# A two-helix minibinder against a Cellulomonadaceae oxidoreductase domain

The starting design was a 67-residue minibinder whose two helices lay against loops and a strand of the target, an oxidoreductase molybdopterin-binding domain-containing protein from Cellulomonadaceae. All structures and binding effects described here were computed, and none was measured.

Target sequence: MDARRRNRTAAATTAIGILGILAACSSTAQASPVVVVHEATLATLSNLEPPTAADVALTVERADGTLVQLSIPQLEALHTVSAELYEPFLDTRVTFQGVPLRDLFAFLEIPASATQLHTVALNEYEVYLPVSIADDPEAILATRADGELIPLDEGGPTRVVLTDDHPQAHDESLWIWSLKILSIP

Starting design: SEREQLRGRLKKLIRRYFRLFVAYERAMEDLAAQGGDPEEFEELRDEYRAERDELLAQMQEVEEELA

Backbone model:
């Protein structure tokens, strides 16, 4: 019985103990990578010029009551990635493009003390988003699906989407459609 | 499993909650294009909000069972 592992442990009695091993012949190629589309051209919050009111796509309420507002072009000026992922409401694979939440939260200077953020969608649906959603692997605020801007009837203009490996990808309530307001506590 | 059934219900409710909003937005645009008066806009909004609140209550029930 060649128990090969960096393992160290209980007998092969453990069907559940097979975490990620015996399928070690499993592919190394199948996951679609997160691909950098471009680096940020809008790197710091102090360089953000307020958009016109008609162009606002995201309003961020900071803890001190100040507002930060971004248009779609400004969101697309942040660090931008592309990822093919499983879209659970369509039950198909879609290639999304947008800013990783990690990069968005860094740009917005989310305080280290924050554990969750309040979100409001265009339809006024509210979700309390854990800040940890931005950990690896990626969660993305998408502005494009399959190369096109996202129309309203497809959940646009922005969507929170989760890559295949994200541990919370199966929580459909975190897949925020039409994100409008983000409030920093 | 019970959790899979609840997640399937929640997914359907999320979709209906969103589609209701899209239908409302289009109805508001159509009314504006026709030159609707303030009472017509208010009636449309009230109808939307009543349906929205019912769906939200159903979603909250499912979320409580998932907790």
């Amino acid at each position: 019985m060649d128990a090969r592992r960096r393992n160290r442990t209980a007998a092969a009695t453990t069907a559940i103990g097979i975490l990620g091993i015996l399928a070690a012949c499993s592919s190394t190629a199948q996951a679609s990578p997160v691909v950098v589309v471009h680096e940020a051209t809008l790197a710091t919050l102090s360089n953000l010029e307020p958009p016109t009111a008609a162009d606002v796509a995201l309003t961020v309420e900071r803890a001190d009551g100040t507002l930060v507002q971004l248009s779609i072009p400004q969101l697309e000026a942040l660090h931008t990635v592309s990822a093919e992922l499983y879209e659970p409401f369509l039950d198909t694979r879609v290639t999304f493009q947008g800013v990783p939440l990690r990069d968005l939260f860094a740009f917005l200077e989310i305080p280290a003390s924050a554990t969750q953020l309040h979100t409001v969608a265009l339809n006024e649906y509210e979700v309390y988003l854990p800040v940890s959603i931005a950990d690896d692997p990626e969660a993305i605020l998408a502005t494009r699906a399959d190369g096109e801007l996202i129309p309203l009837d497809e959940g646009g203009p922005t969507r929170v989407v989760l890559t295949d490996d994200h541990p919370q990808a199966h929580d459909e309530s975190l897949w925020i459609w039409s994100l409008k307001i983000l409030s920093i506590p | 499993s019970e959790r899979e059934q609840l997640r399937g219900r929640l997914k359907k409710l999320i979709r209906r909650y969103f589609r209701l909003f899209v239908a409302y937005e289009r109805a508001m645009e159509d009314l504006a294009a026709q030159g609707g008066d303030p009472e017509e806009f208010e009636e449309l909004r009230d109808e939307y909000r009543a349906e929205r609140d019912e769906l939200l209550a159903q979603m909250q029930e499912v979320e409580e069972e998932l907790a």

The first helix supplied most of the interface. Its Arg7, Lys11 and Arg15 hydrogen-bonded to the target's backbone at His170, Pro88 and Phe89, respectively, while Ile14 rested on Phe89. Further along, Tyr17, Phe18, Phe21, Val22 and Glu25 covered a target surface that included Asn123, Leu152 and Trp177, and Arg26 formed a salt bridge with the target's Asp153. On the second helix, Arg52 paired with the target's Glu124, and Leu56, Met59 and Glu63 met its Tyr125.

## Lysine in place of Arg15, tryptophan in place of Arg26

Together, Lys15 and Trp26 were predicted to boost binding. Lysine kept arginine's hydrogen bond to the backbone of the target's Phe89 and added packing against Phe89 and Trp177. Tryptophan gave up the salt bridge to the target's Asp153 and lay against that residue instead, while the binder's Leu56 slipped off Tyr125. New packing may have outweighed those losses, though neither mutation was tested alone. This variant became the working design.

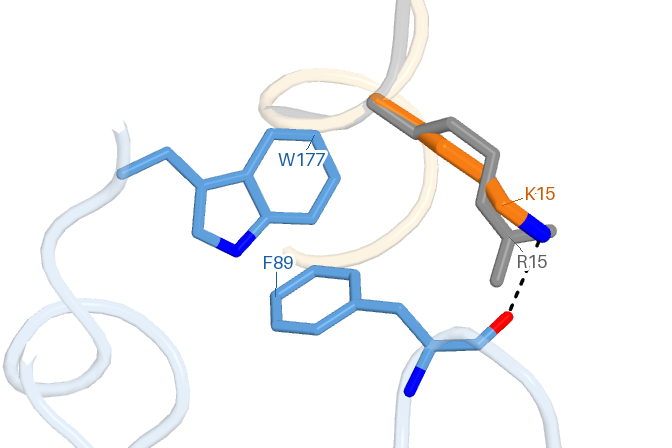
Lysine (orange) in place of Arg15 (gray, overlaid from the earlier binder), with the target's Phe89 and Trp177 (blue). Each close-up shows one of several predicted models, with close polar atoms joined by dashes; the discussion ignores those that don't recur across predictions.

## Tryptophan in place of Tyr17, glutamate in place of Leu56

Predicted binding with Trp17 and Glu56 was far weaker, and the working design stood. Tryptophan still packed on the target's Asn123 and Tyr125 but lost tyrosine's hydrogen bond to the Asn123 backbone. Glu56 reached the target's Tyr125, bringing a negative charge near its Glu124 and Glu126. The missing bond, charge repulsion or both could have been responsible. A new salt bridge from the binder's Arg49 to Glu124 did not compensate.

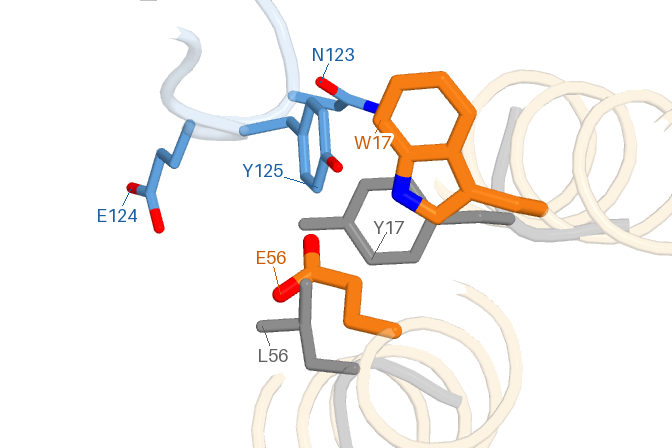
Tryptophan in place of Tyr17 and glutamate in place of Leu56, with the target's Asn123, Glu124 and Tyr125.

## Tyrosine in place of Lys11, isoleucine in place of Lys15

With Tyr11 and Ile15, predicted binding fell sharply, and both were dropped. The variant had no reliable docked position, so its contacts were unknown. The lysines had hydrogen-bonded to the target's backbone at Pro88 and Phe89, and Lys11 had lain against its acidic Glu172. Losing these flexible, positively charged hydrogen-bond donors was a plausible cause.

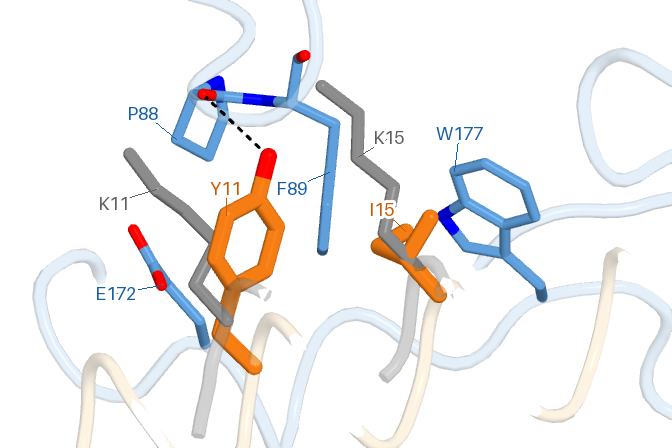
Tyrosine in place of Lys11 and isoleucine in place of Lys15, with the target's Pro88, Phe89, Glu172 and Trp177.

## Proline in place of Lys15, alanine in place of Glu25

The computed verdict on Pro15 and Ala25 was strongly unfavorable, and neither was kept. No dependable binding mode emerged. Proline could not replace lysine's hydrogen bond to the target's Phe89 and may have kinked the first helix. Alanine removed most of a side chain that had rested on the target's Leu152.

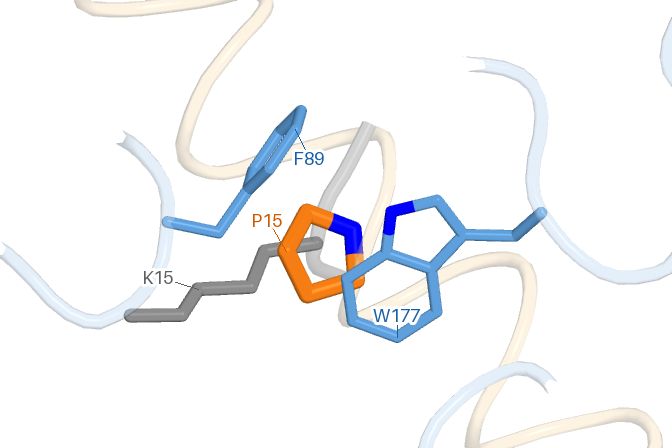
Proline in place of Lys15, with the target's Phe89 and Trp177.

## Leucine in place of Phe18, tyrosine in place of Val22

Grafting Leu18 and Tyr22 onto the working design greatly loosened its predicted grip, so both were discarded. Phe18 had packed among the target's Leu152, Asp153, Gly155 and Trp177, and Val22 against Asp153. Leucine may have underfilled the first site, or tyrosine crowded the second, but the variant's placement was too uncertain to tell.

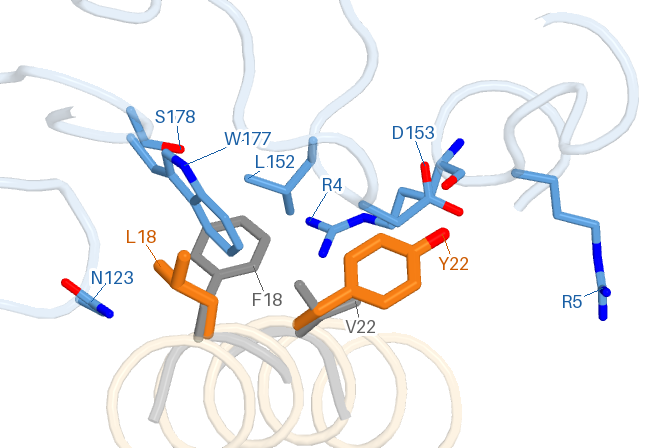
Leucine in place of Phe18 and tyrosine in place of Val22, overlaid on the earlier pose near the target's Leu152, Asp153 and Trp177.

## Histidine in place of Phe21, tyrosine in place of Val22

His21 and Tyr22 appeared to compromise predicted binding severely and were set aside. Again no convincing complex formed. Histidine offered a smaller, more polar ring where phenylalanine had covered the target's Leu122, Asn123 and Leu152. Tyr22 was shared with the previous variant, which made its bulk a suspect without isolating it.

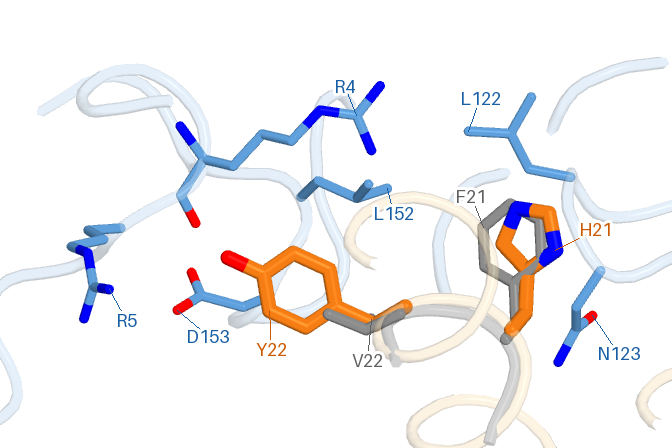
Histidine in place of Phe21 and tyrosine in place of Val22, overlaid on the earlier pose near the target's Leu122, Leu152 and Asp153.

## Isoleucine in place of Leu10, tyrosine in place of Phe18

Modelled binding with Ile10 and Tyr18 was about the same, and the working design was retained. Leu10 had only grazed the target's Ser173, and isoleucine made no lasting contact. Tyr18 preserved most of the ring packing and hydrogen-bonded to the target's Ser178 and the backbone of Leu152. It no longer packed on Asp153, however, and the binder's Glu63 lost its bond to the target's Tyr125. Gains and losses may have cancelled.

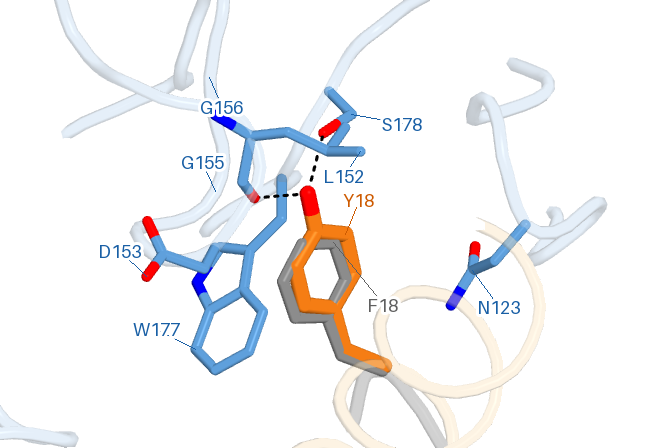
Tyrosine in place of Phe18, with the target's Leu152, Gly155, Trp177 and Ser178.

## Leucine in place of Glu25, leucine in place of Tyr48

With Leu25 and Leu48, predicted binding dropped steeply, and neither was carried forward. The variant could not be placed with confidence. Glu25 had packed on the target's Leu152, which leucine might have been expected to suit, and Tyr48, on the second helix, had merely brushed its Asn123. These contacts did not explain the loss.

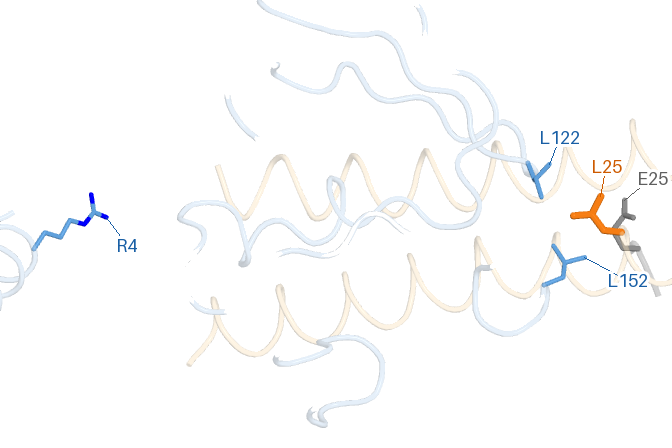
Leucine in place of Glu25, with the target's Arg4, Leu122 and Leu152.

## Histidine in place of Tyr17, glutamate in place of Met59

The computed verdict on His17 and Glu59 was favorable, and both joined the working design. Histidine, unlike the bulkier tryptophan, kept the hydrogen bond to the backbone of the target's Asn123, along with the packing on Asn123 and Tyr125. Glu59 lay against Tyr125 as methionine had, and the binder's Arg52 gained packing on the target's Glu124. A compact ring may have let the helices settle closer, but such similar contacts left the cause unclear.

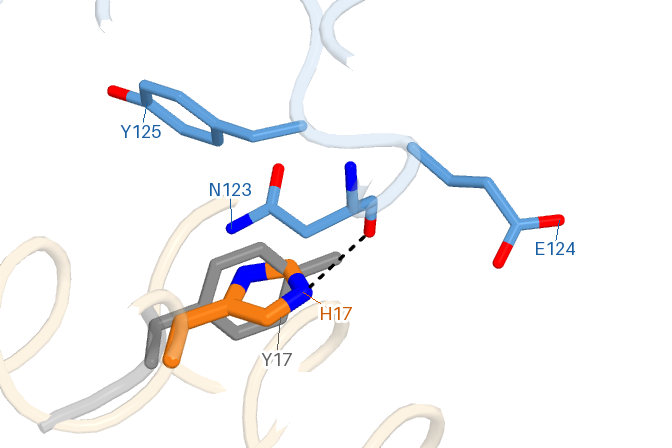
Histidine in place of Tyr17, with the target's Asn123, Glu124 and Tyr125.

## Glutamate in place of Arg3, phenylalanine in place of Glu63

Adding Glu3 and Phe63 tightened the predicted grip, and both were carried forward. Position 3 made no stable target contact before or after. Glu63 had hydrogen-bonded to and packed on the target's Tyr125, whereas phenylalanine spread across Tyr125, Val127 and Ser173. Covering this partly hydrophobic patch was the likelier source of the gain, although the mutations were not separated.

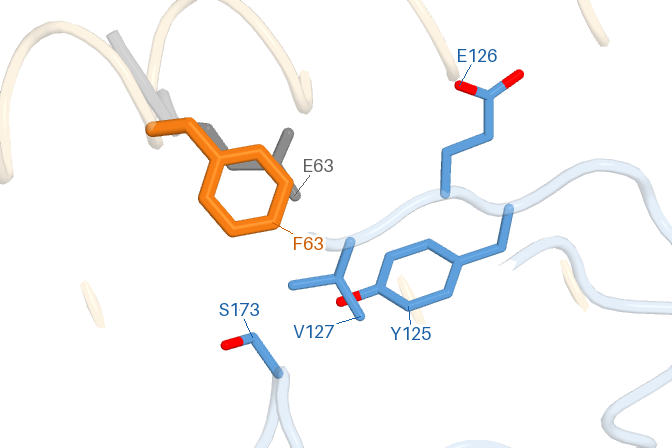
Phenylalanine in place of Glu63, with the target's Tyr125, Val127 and Ser173.

## Glutamine in place of Lys11, serine in place of Glu25

Gln11 and Ser25 were predicted to weaken binding greatly and were not adopted. Glutamine kept the hydrogen bond to the target's Pro88 backbone and made one to Glu172, but lacked lysine's positive charge beside that acid. The short serine scarcely reached the target's Leu152, and the binder's Phe63 lost contact with Val127. Lost charge, thinner packing or both may have mattered.

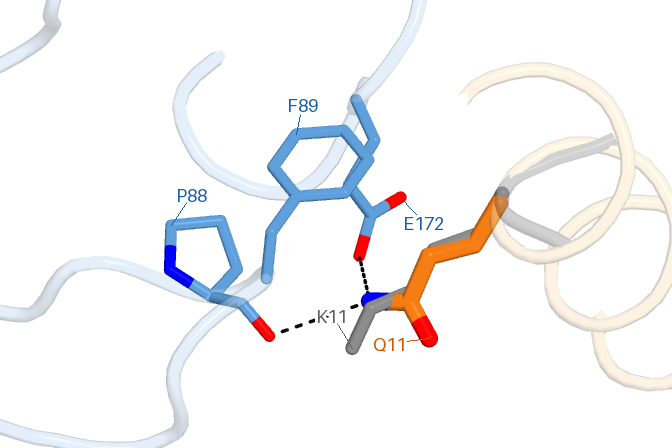
Glutamine in place of Lys11, with the target's Pro88, Phe89 and Glu172.

## Lysine in place of Leu56

Predicted binding with Lys56 was stronger, and it entered the working design. Leucine had only skimmed the target's Glu124 and Tyr125. Lysine packed on Glu124, hydrogen-bonded to its backbone and formed a salt bridge with Glu126, while the binder's His17 gained a further backbone hydrogen bond with Asn123. This lone mutation accounted for the gain, probably by matching the strand's negative charge, a reading that also fitted the earlier decline with Glu56.

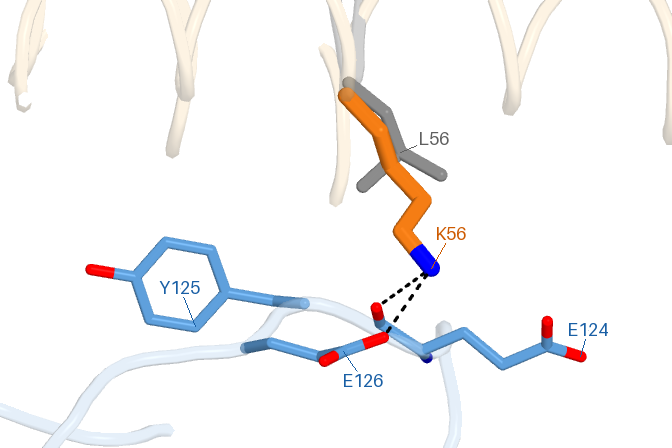
Lysine in place of Leu56, with the target's Glu124, Tyr125 and Glu126.

## Arginine in place of Glu43, isoleucine in place of Val62

With Arg43 and Ile62, predicted binding stayed about level, and the working design stood. Neither second-helix position held a target contact before or after. A salt bridge appeared between the binder's Lys11 and the target's Glu172 without bringing a clear benefit.

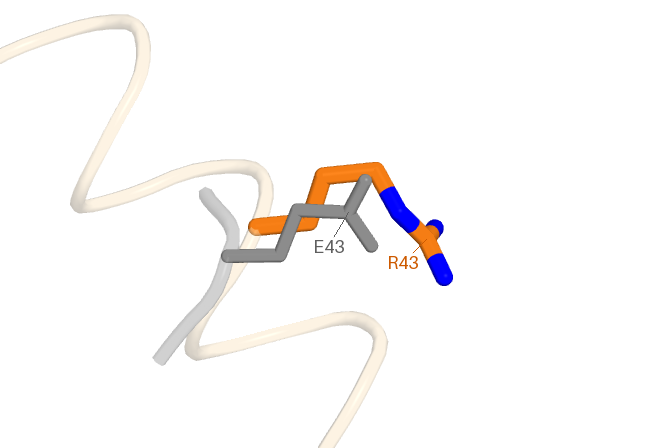
Arginine in place of Glu43, with no target residue close enough to draw.

## Glutamate in place of Arg49

The computed effect of Glu49 was essentially neutral, and it was not kept. Neither side chain engaged the target consistently in this design, which probably explained why reversing the charge mattered so little.

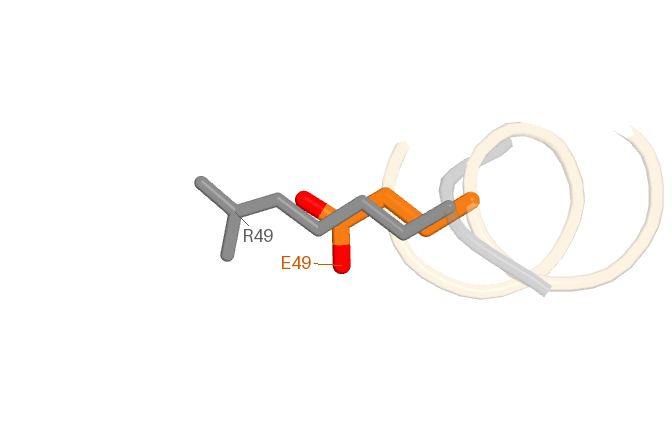
Glutamate in place of Arg49, with no target residue near enough to show.

## Glutamate in place of Gln34, serine in place of Asp46

Glu34 and Ser46 left the predicted grip much as it was and were passed over. These positions, one on each helix, stayed off the target, so shifting a negative charge between them presumably had little to act on.

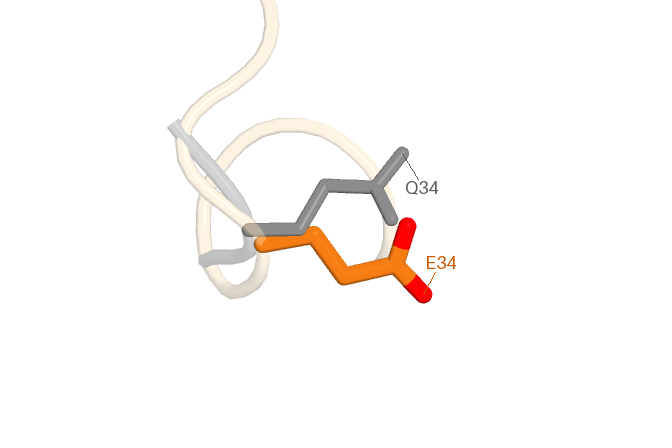
Glutamate in place of Gln34, with no target residue within drawing range.

## Alanine in place of Gly8, proline in place of Asp37

Ala8 and Pro37 appeared neutral for predicted binding and were not adopted. Alanine generally favors a helix, and proline can stiffen the connecting loop, but neither position made a steady target contact before or after. The binder's Lys56 lost its packing on the target's Glu124 at no evident cost.

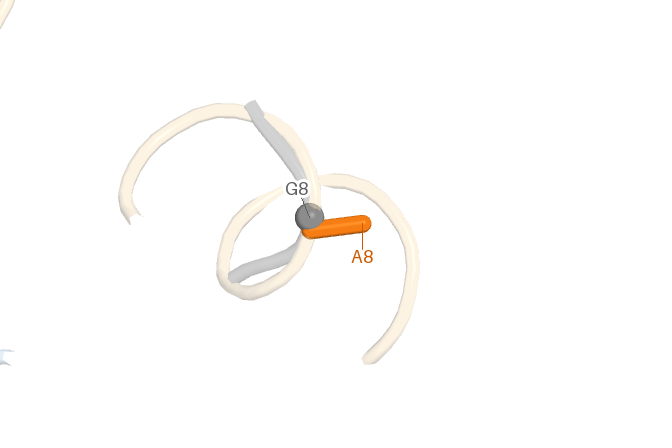
Alanine in place of Gly8, with no target residue close enough to appear.

## The final design and what the target favors

The best design was the variant that introduced Lys56, carrying Glu3, Lys15, His17, Trp26, Glu59 and Phe63 as well. It was predicted to bind far better than the starting design, with a confidently modelled interface.

Final design: SEEEQLRGRLKKLIKRHFRLFVAYEWAMEDLAAQGGDPEEFEELRDEYRAERDELKAQEQEVFEELA

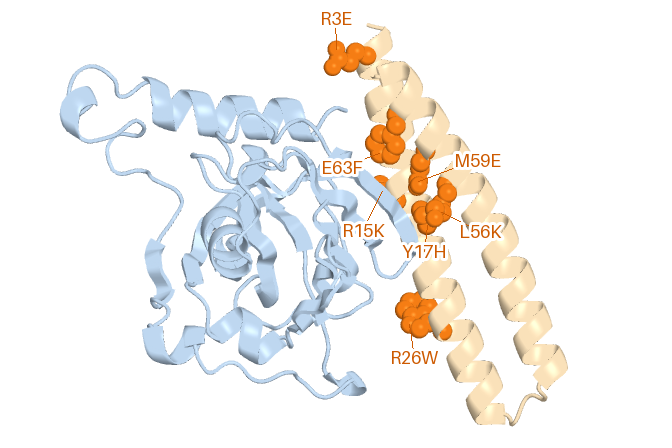
The final complex, with the target pale blue, the binder pale orange and the side chains that differ from the start as orange spheres.

On the first helix, the predictions favored lysines at 11 and 15 against the target's Pro88–Phe89 loop, flanked by Arg7 pairing with its Asp171 and Ile14 packing on its Phe89. Position 17 suited a ring able to hydrogen-bond to the target's Asn123 backbone. Phenylalanine or tyrosine at 18 and phenylalanine at 21 covered the target surface around Leu122, Leu152 and Trp177, with Val22, Glu25 and Trp26 lining Leu152 and Asp153.

On the second helix, they favored positive charge at 52 and 56 facing the target's Glu124 and Glu126, glutamate at 59 against its Tyr125, and phenylalanine at 63 over its Tyr125 and Val127. Only Lys56 was shown to help on its own.

The predictions argued against replacing Lys11, Phe21 or Glu25, and against isoleucine or proline at 15, tryptophan at 17, leucine at 18 or 48, tyrosine at 22 and glutamate at 56. Each warning came from paired mutations, so individual blame remained uncertain. Variants that changed only positions away from the interface offered little predicted gain.